The target is a bacterial ATP-binding protein.

Target sequence: MGKITSPAEMDQLEKLILFVTKHAKDAGYNPRRVREIELATEEALVNIFHYAYPGAAGVVRVACEKTDDEFLVEISDDGIPFNVLVLPDPDLSLDISERDPGGLGVFFMKKMADNYRYRRDKDSNVLTLEFRKTQKG

Starting minibinder sequence: MTREEFLELSREVLVEQFVKLGFSRKKSEEYADELVDGEAGALSNLEAFMYVFVDFFEKHDLPTPISPSYVVEQAVERYKNR

Folding the sequences together gives this model.
Amino acid sequence: MGKITSPAEMDQLEKLILFVTKHAKDAGYNPRRVREIELATEEALVNIFHYAYPGAAGVVRVACEKTDDEFLVEISDDGIPFNVLVLPDPDLSLDISERDPGGLGVFFMKKMADNYRYRRDKDSNVLTLEFRKTQKG
Amino acid sequence: MTREEFLELSREVLVEQFVKLGFSRKKSEEYADELVDGEAGALSNLEAFMYVFVDFFEKHDLPTPISPSYVVEQAVERYKNR
């Protein structure tokens, strides 16, 4: 599939998302699934932009892979160790109008992806999101 | 904040986002109104709220979705600054 590296900054978000969009479309994913892939990836990237490089500049890397059954988005940074997947789920009983927005992005990312995993690979955080072509259950 | 206040602020955020994406003011307001109508039916369910956005962008074949978490964050920020 492909790989892109960019500064870990909000002004790079559209470029990074368009890269993922192109590869998801090329892999044969339908329009609805492409929108889900985009939103999940956006939420993952925003977390990296906020947390990976406190007080410093850094890079983010996005790689797309395809298997027969799945599309994979791998997002990595060289920032401080941070496993976004251990953040607590938001309180599902609260009305949108009454809640702090913290944690919503990670929740949405987890709902859109069919699977997700984190590893610390030497000096890098690596988050992998997996998306099946078929409708998830 | 009340549901009505949230929906008003969400509409403001959405109009601005659609204008930034290059739509006319009129079209941006039409899109924002449609999206807010969807939001109003989903305020008590996070997953349903998220899918209001997915459904909207798929329906209109828009190239870059507006994140539901972003809309909530901006609405809360505006409410705090009133």
């Amino acid at each position: 599939m492909g790989k892109i590296t960019s500064p870990a900054e909000m002004d790079q978000l559209e470029k990074l998302i368009l890269f993922v969009t192109k590869h998801a479309k090329d892999a044969g994913y339908n329009p609805r699934r492409v929108r889900e892939i985009e939103l999940a990836t956006e939420e993952a990237l925003v977390n990296i932009f906020h947390y990976a490089y406190p007080g410093a500049a850094g890079v983010v890397r996005v790689a797309c892979e395809k298997t027969d059954d799945e599309f994979l988005v791998e997002i990595s940074d060289d920032g401080i160790p941070f496993n976004v997947l251990v953040l607590p789920d938001p309180d599902l009983s609260l009305d949108i109008s009454e809640r702090d927005p913290g944690g919503l992005g990670v929740f949405f990312m987890k709902k859109m992806a069919d699977n997700y995993r984190y590893r610390r690979d030497k000096d890098s955080n690596v988050l992998t999101l997996e998306f099946r072509k078929t409708q998830k259950g | 904040m009340t549901r009505e206040e949230f929906l008003e602020l969400s509409r403001e955020v959405l109009v601005e986002q659609f204008v930034k994406l290059g739509f006319s003011r009129k079209k941006s307001e039409e899109y924002a109104d449609e999206l807010v109508d969807g939001e109003a039916g989903a305020l008590s369910n996070l997953e349903a709220f998220m899918y209001v956005f997915v459904d909207f962008f798929e329906k209109h074949d828009l190239p870059t979705p507006i994140s539901p978490s972003y809309v909530v964050e901006q609405a809360v920020e505006r409410y705090k600054n009133r």

All structures and binding effects here are computed rather than measured, so they may be mistaken.

## Step 1: Helix 3 and the following loop

What does E58A+P65K do to the starting binder? Predicted binding is about the same, so the start remains the working design. A58 gives up a salt bridge with the target's R32. In the loop, P65 lay against the target's E38 and L39, whereas K65 reaches L18 and forms a salt bridge with E14. One charge pair may make up for the other.

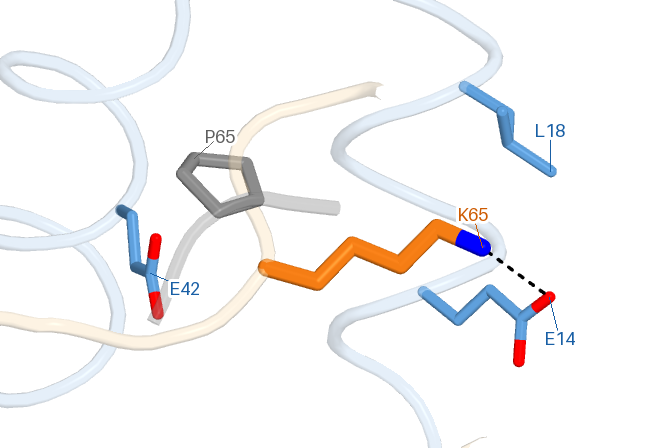
P65K near target E14, L18 and E42, with the old binder laid onto the new pose (old side chain gray, new orange, target residues blue). These views use one predicted model apiece and draw its polar contacts as dashes; a bond that most other predictions lack is treated as absent in the text.

## Step 2: Two leucines

How does F49L+M50L fare in helix 3? Predicted affinity holds roughly steady, and neither change is kept. L49 touches the target's I96, as phenylalanine did. L50 keeps methionine's contacts with the target's F108 and M112 but loses K111. Both sites seem to tolerate another hydrophobic side chain.

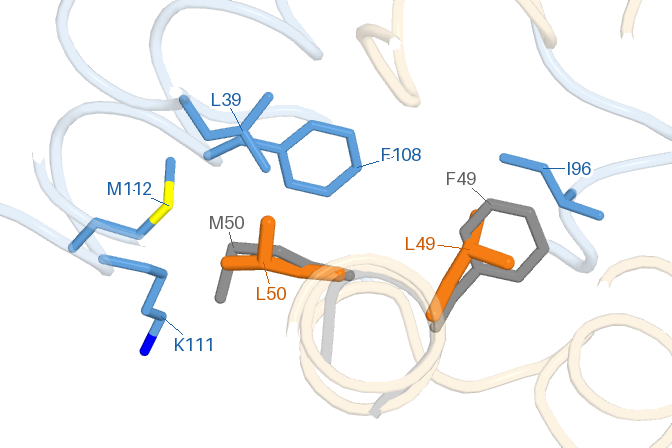
F49L+M50L with target L39, I96, F108, K111 and M112.

## Step 3: Helices 3 and 4

What comes of D55Q+F57E+S69T? The binder is far less likely to bind, by the model, and the changes are dropped. D55 had a salt bridge with the target's R32, F57 leaned on R35, and S69 hydrogen-bonded to E43 beside L104 and F108. The variant cannot be placed reliably on the target, so the damage cannot be traced to any one change.

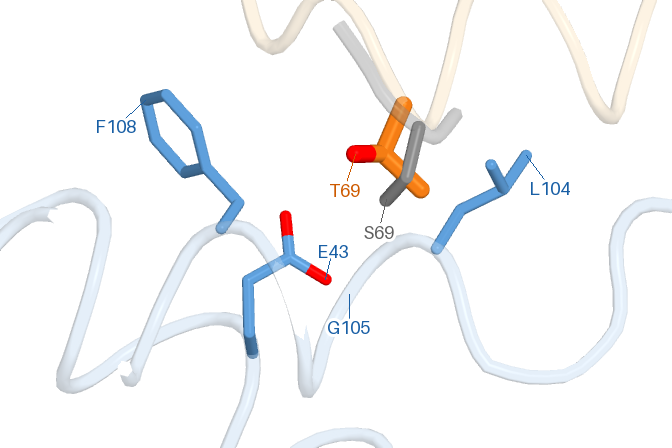
S69T with target E43, L104, G105 and F108.

## Step 4: Arginine at 51

Does Y51R make a difference? Predicted binding is essentially unchanged, and tyrosine stays. In helix 3, Y51 touched and hydrogen-bonded to the target's E36. Arginine forms a salt bridge with E36 and a hydrogen bond to Q135, but also brings its positive charge near the target's R32. That repulsion may cancel the attraction.

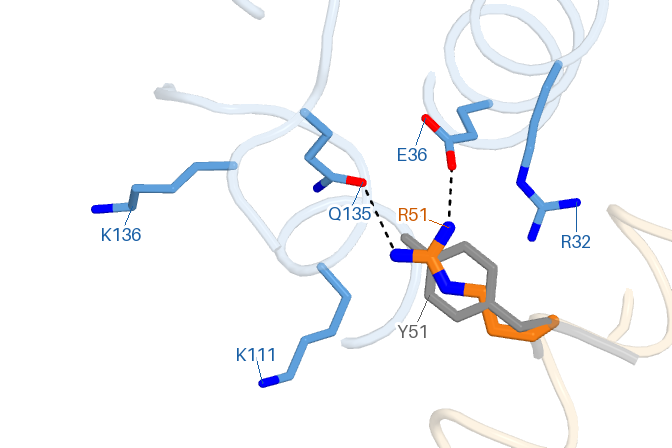
Y51R with target R32, E36, K111, Q135 and K136.

## Step 5: Positions 46 and 63

What about L46I+P63S? The variant is predicted to bind more tightly and becomes the working design. In helix 3, I46 keeps leucine's hydrophobic partners on the target, P90, L92, I96, L104 and F107, while losing R99. In the loop, proline only grazed the target's R35, whereas serine hydrogen-bonds to E38. Elsewhere, the binder's L21 meets E14, and its Y51 trades a hydrogen bond to E36 for contact with M112. Either change could be responsible for the gain.

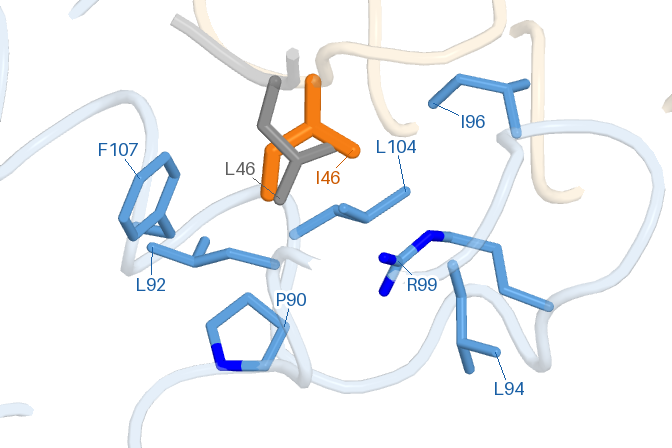
L46I among target P90, L92, L94, I96, R99, L104 and F107.

## Step 6: Glutamine at 51

How does Y51Q compare? Predicted affinity falls, so tyrosine is retained. Its ring rested against the target's M112, and glutamine exchanges that contact for a hydrogen bond to R32. Since arginine was tolerated earlier, this site may prefer a long side chain, whether or not it is aromatic.

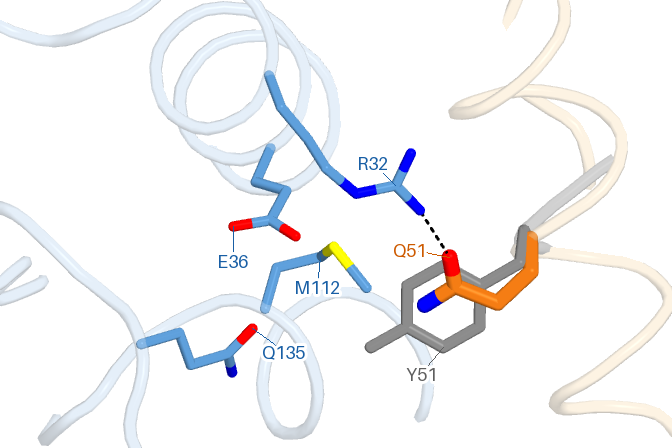
Y51Q with target R32, E36, M112 and Q135.

## Step 7: Helices 1 and 3

What follows from R3V+E47D+Y51I? Predicted binding is weaker, and the working design stands. V3 loses arginine's salt bridge with the target's D95, and I51 only brushes M112 and R32. D47 forms a salt bridge with the target's K111, which E47 already touched. Shortening the side chains at 3 and 51 plausibly costs more than that pairing returns.

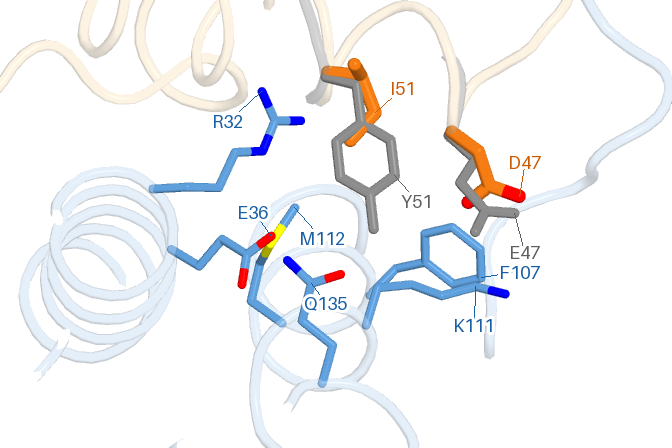
E47D+Y51I with target R32, E36, F107, K111, M112 and Q135.

## Step 8: Positions 21 and 46

Where does L21G+I46M lead? It brings a predicted loss and is set aside. M46 keeps all of isoleucine's partners and adds the target's R99, while G21 loses leucine's contact with the target's E14. Glycine may also loosen helix 1, and flexible methionine may cost more to hold in place, but the two effects cannot be separated.

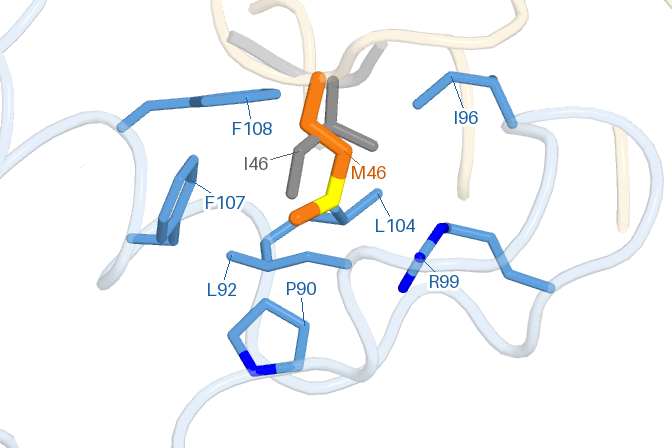
I46M among target P90, L92, I96, R99, L104, F107 and F108.

## Step 9: An isomer in the loop

Does L62I matter? The binder is predicted to bind more weakly, so leucine stays. Both residues hydrogen-bond through their backbone to the target's R35, so the local contact does not explain the result. Farther off, the binder's L21 and M50 lose touch with the target's E14 and L39, respectively. Branching closer to the backbone may alter how the loop sits.

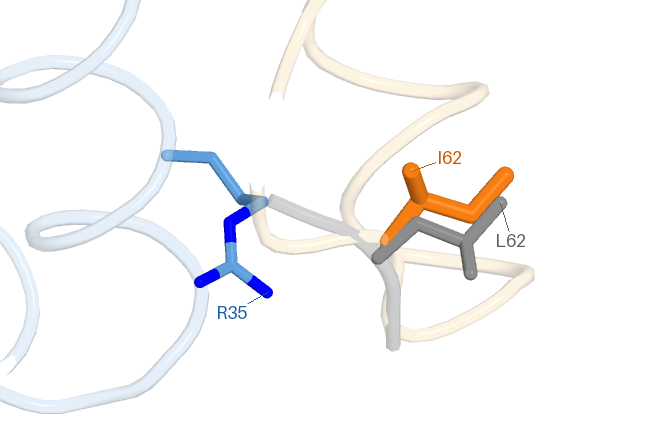
L62I beside target R35.

## Step 10: The start of helix 4

What is the effect of S67T+S69N? Predicted affinity drops, and both serines remain. T67 preserves a hydrogen bond to the target's E43 and adds contact with L39 and E42. N69 still meets the target's L104 and F108, and now G105, but loses serine's backbone and side-chain hydrogen bonds to E43. Together with step 3, this suggests little room for anything larger at 69, though neither step tests it alone.

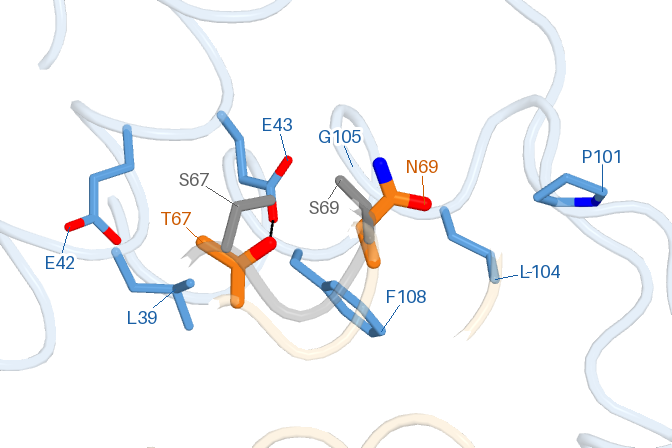
S67T+S69N with target L39, E42, E43, P101, L104, G105 and F108.

## Step 11: Positions 61 and 73

How does D61Y+E73D turn out? The variant is less likely to bind, by the model, and is discarded. The loop's D61 had a salt bridge with the target's R35, which tyrosine hardly reaches. In helix 4, D73 stays against the target's P101 and adds a hydrogen bond to the G102 backbone. The lost charge pair may outweigh that addition.

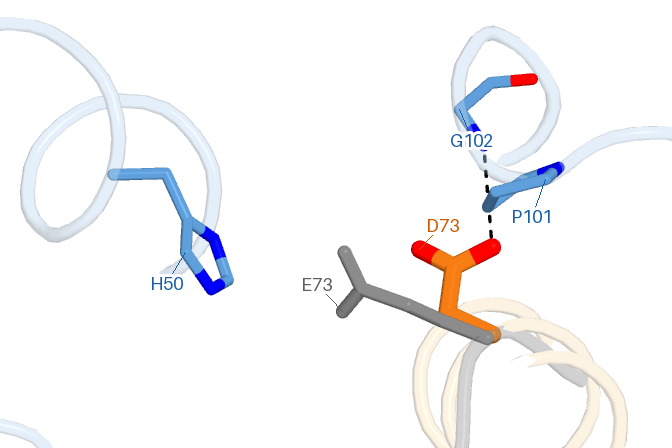
E73D with target H50, P101 and G102.

## Step 12: Around the start of helix 3

What happens with L43A+E47G? Predicted binding is much weaker, and neither change survives. L43 lay against the target's I96 and shared a backbone hydrogen bond with it, while E47 touched K111. The model finds no dependable placement for the variant. Alanine removes hydrophobic bulk and glycine tends to destabilize helices, so both could contribute.

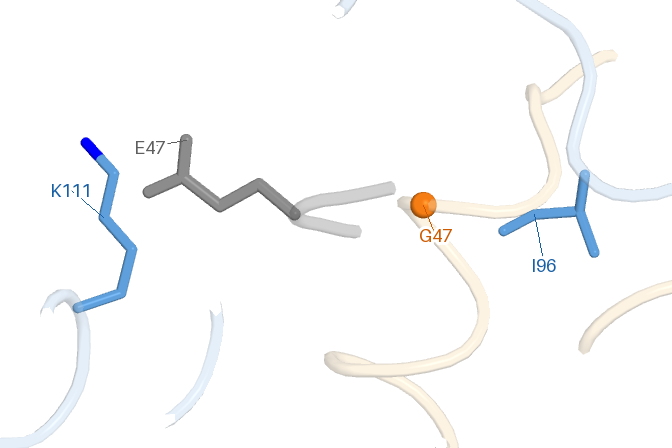
E47G near target I96 and K111, with the variant laid onto the earlier design's pose.

## Step 13: Positions 49, 63 and 73

What does F49Y+S63P+E73S bring? Predicted affinity rises, making this the working design. Y49 keeps contact with the target's I96, and S73 with P101. Proline returns to 63, exchanging serine's hydrogen bond to the target's E38 for contact with L18, so that bond appears dispensable. Proline may stiffen the loop, but the contacts do not clearly explain the gain or single out one change.

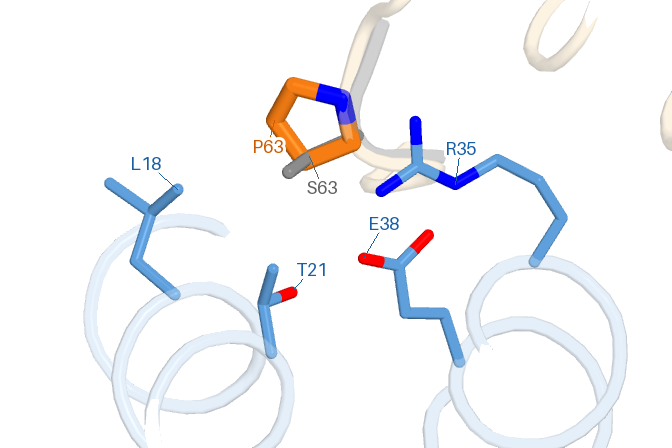
S63P with target L18, T21, R35 and E38.

## Step 14: Positions 3 and 47

And R3L+E47G? The result is a large predicted loss, so both changes are rejected. R3 formed a salt bridge with the target's D95, and E47 with K111. Neither replacement keeps a lasting contact. E47G also featured in the large loss of step 12, which casts suspicion on it, although it is never tried alone.

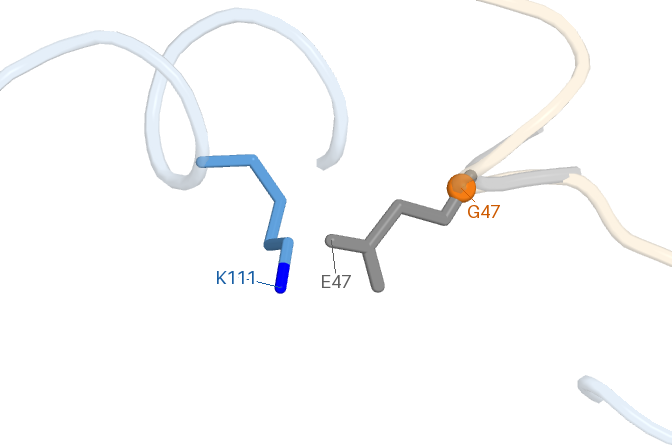
E47G beside target K111.

## Step 15: Leucine at 64

What does T64L do in the loop? Predicted binding is stronger, and leucine joins the working design. Threonine touched the target's E38 and E42, hydrogen-bonding to E38 through both side chain and backbone. Leucine keeps the backbone bond and settles against R35, E38 and L39, while the binder's P65 gains contact with the target's I17. Covering L39 and the nonpolar stems of its charged neighbors seems worth more than the hydroxyl's bond.

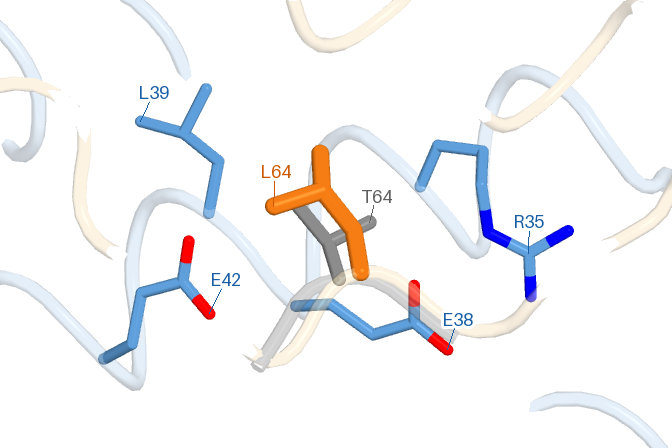
T64L with target R35, E38, L39 and E42.

## Step 16: Positions 50 and 66

How does the binder respond to M50D+I66Y? Predicted affinity falls sharply, and the working design is left as it is. M50 nestled against the target's F108, K111 and M112, and the loop's I66 made a backbone hydrogen bond to E42. The variant's position on the target is too uncertain to read contacts from. A charge probably suits the greasy site at 50 poorly, though tyrosine's bulk at 66 may also interfere.

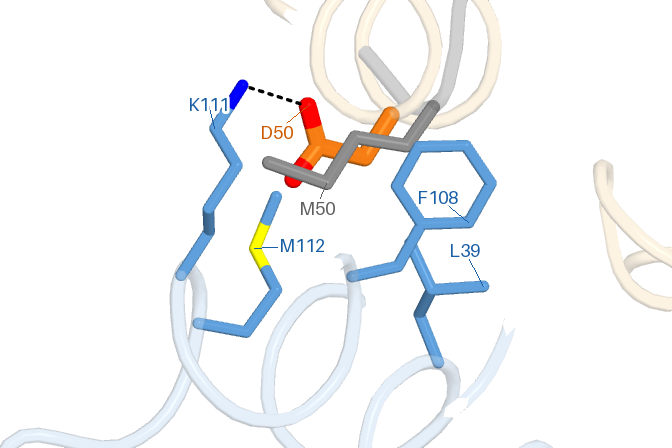
M50D with target L39, F108, K111 and M112.

## Step 17: Positions 58 and 64

What results from E58F+L64E? The variant is predicted to bind more weakly and is not adopted. F58 touches the target's P31 and R32 but cannot form glutamate's salt bridge. E64 loses leucine's hold on the target's R35, E38 and L39, perhaps repelled by the acidic E38 and E42. Since the variant in step 1 lost the same salt bridge without net cost, position 64 is the likelier cause.

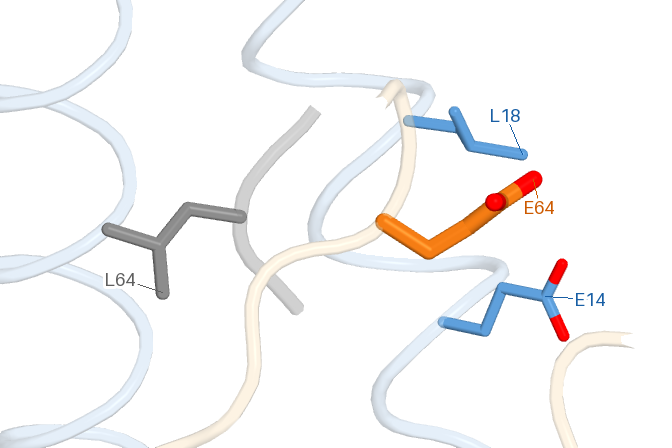
L64E with target E14 and L18, with the old binder laid onto the new pose.

## What this target wants

The best design comes from step 15 and is predicted to bind far more tightly than the start. It carries L46I+F49Y+T64L+E73S, with proline restored at 63.

Final sequence: MTREEFLELSREVLVEQFVKLGFSRKKSEEYADELVDGEAGALSNIEAYMYVFVDFFEKHDLPLPISPSYVVSQAVERYKNR

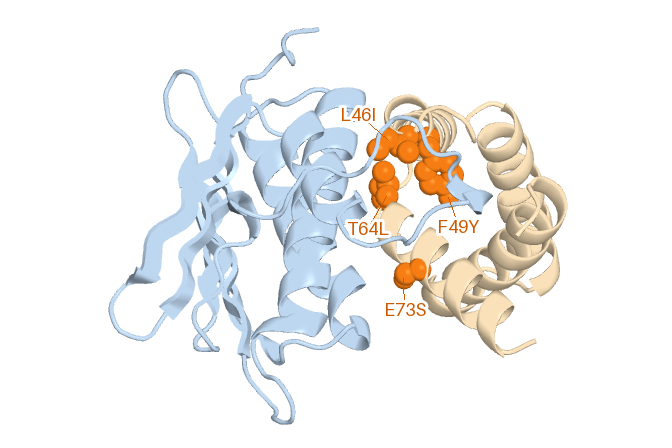
The final complex, with the target pale blue, the binder pale orange and side chains that differ from the start as orange spheres.

The predictions favor a hydrophobic center. The binder's I46 fills the patch formed by the target's P90, L92, I96, L104 and F107, with F6, L43, Y49 and V72 also gathered around I96. Position 50 suits methionine or leucine against the target's F108 and M112, and 51 suits a long side chain such as tyrosine or arginine.

In the loop, the predictions favor leucine at 62 and at 64, where it covers the target's L39. Small serines at 67 and 69 hydrogen-bond to the target's E43. Around the edge, the binder's R3 pairs with D95, its E47 with K111, and its D55 and E58 with R32, although E58 appears less essential.

The modelled losses argue against isoleucine at 62 and glutamine at 51. Less certainly, because these changes came in groups, they warn against glycine at 21 or 47, acids at 50 or 64, larger residues at 69, and removing the charges at 3, 55 or 61.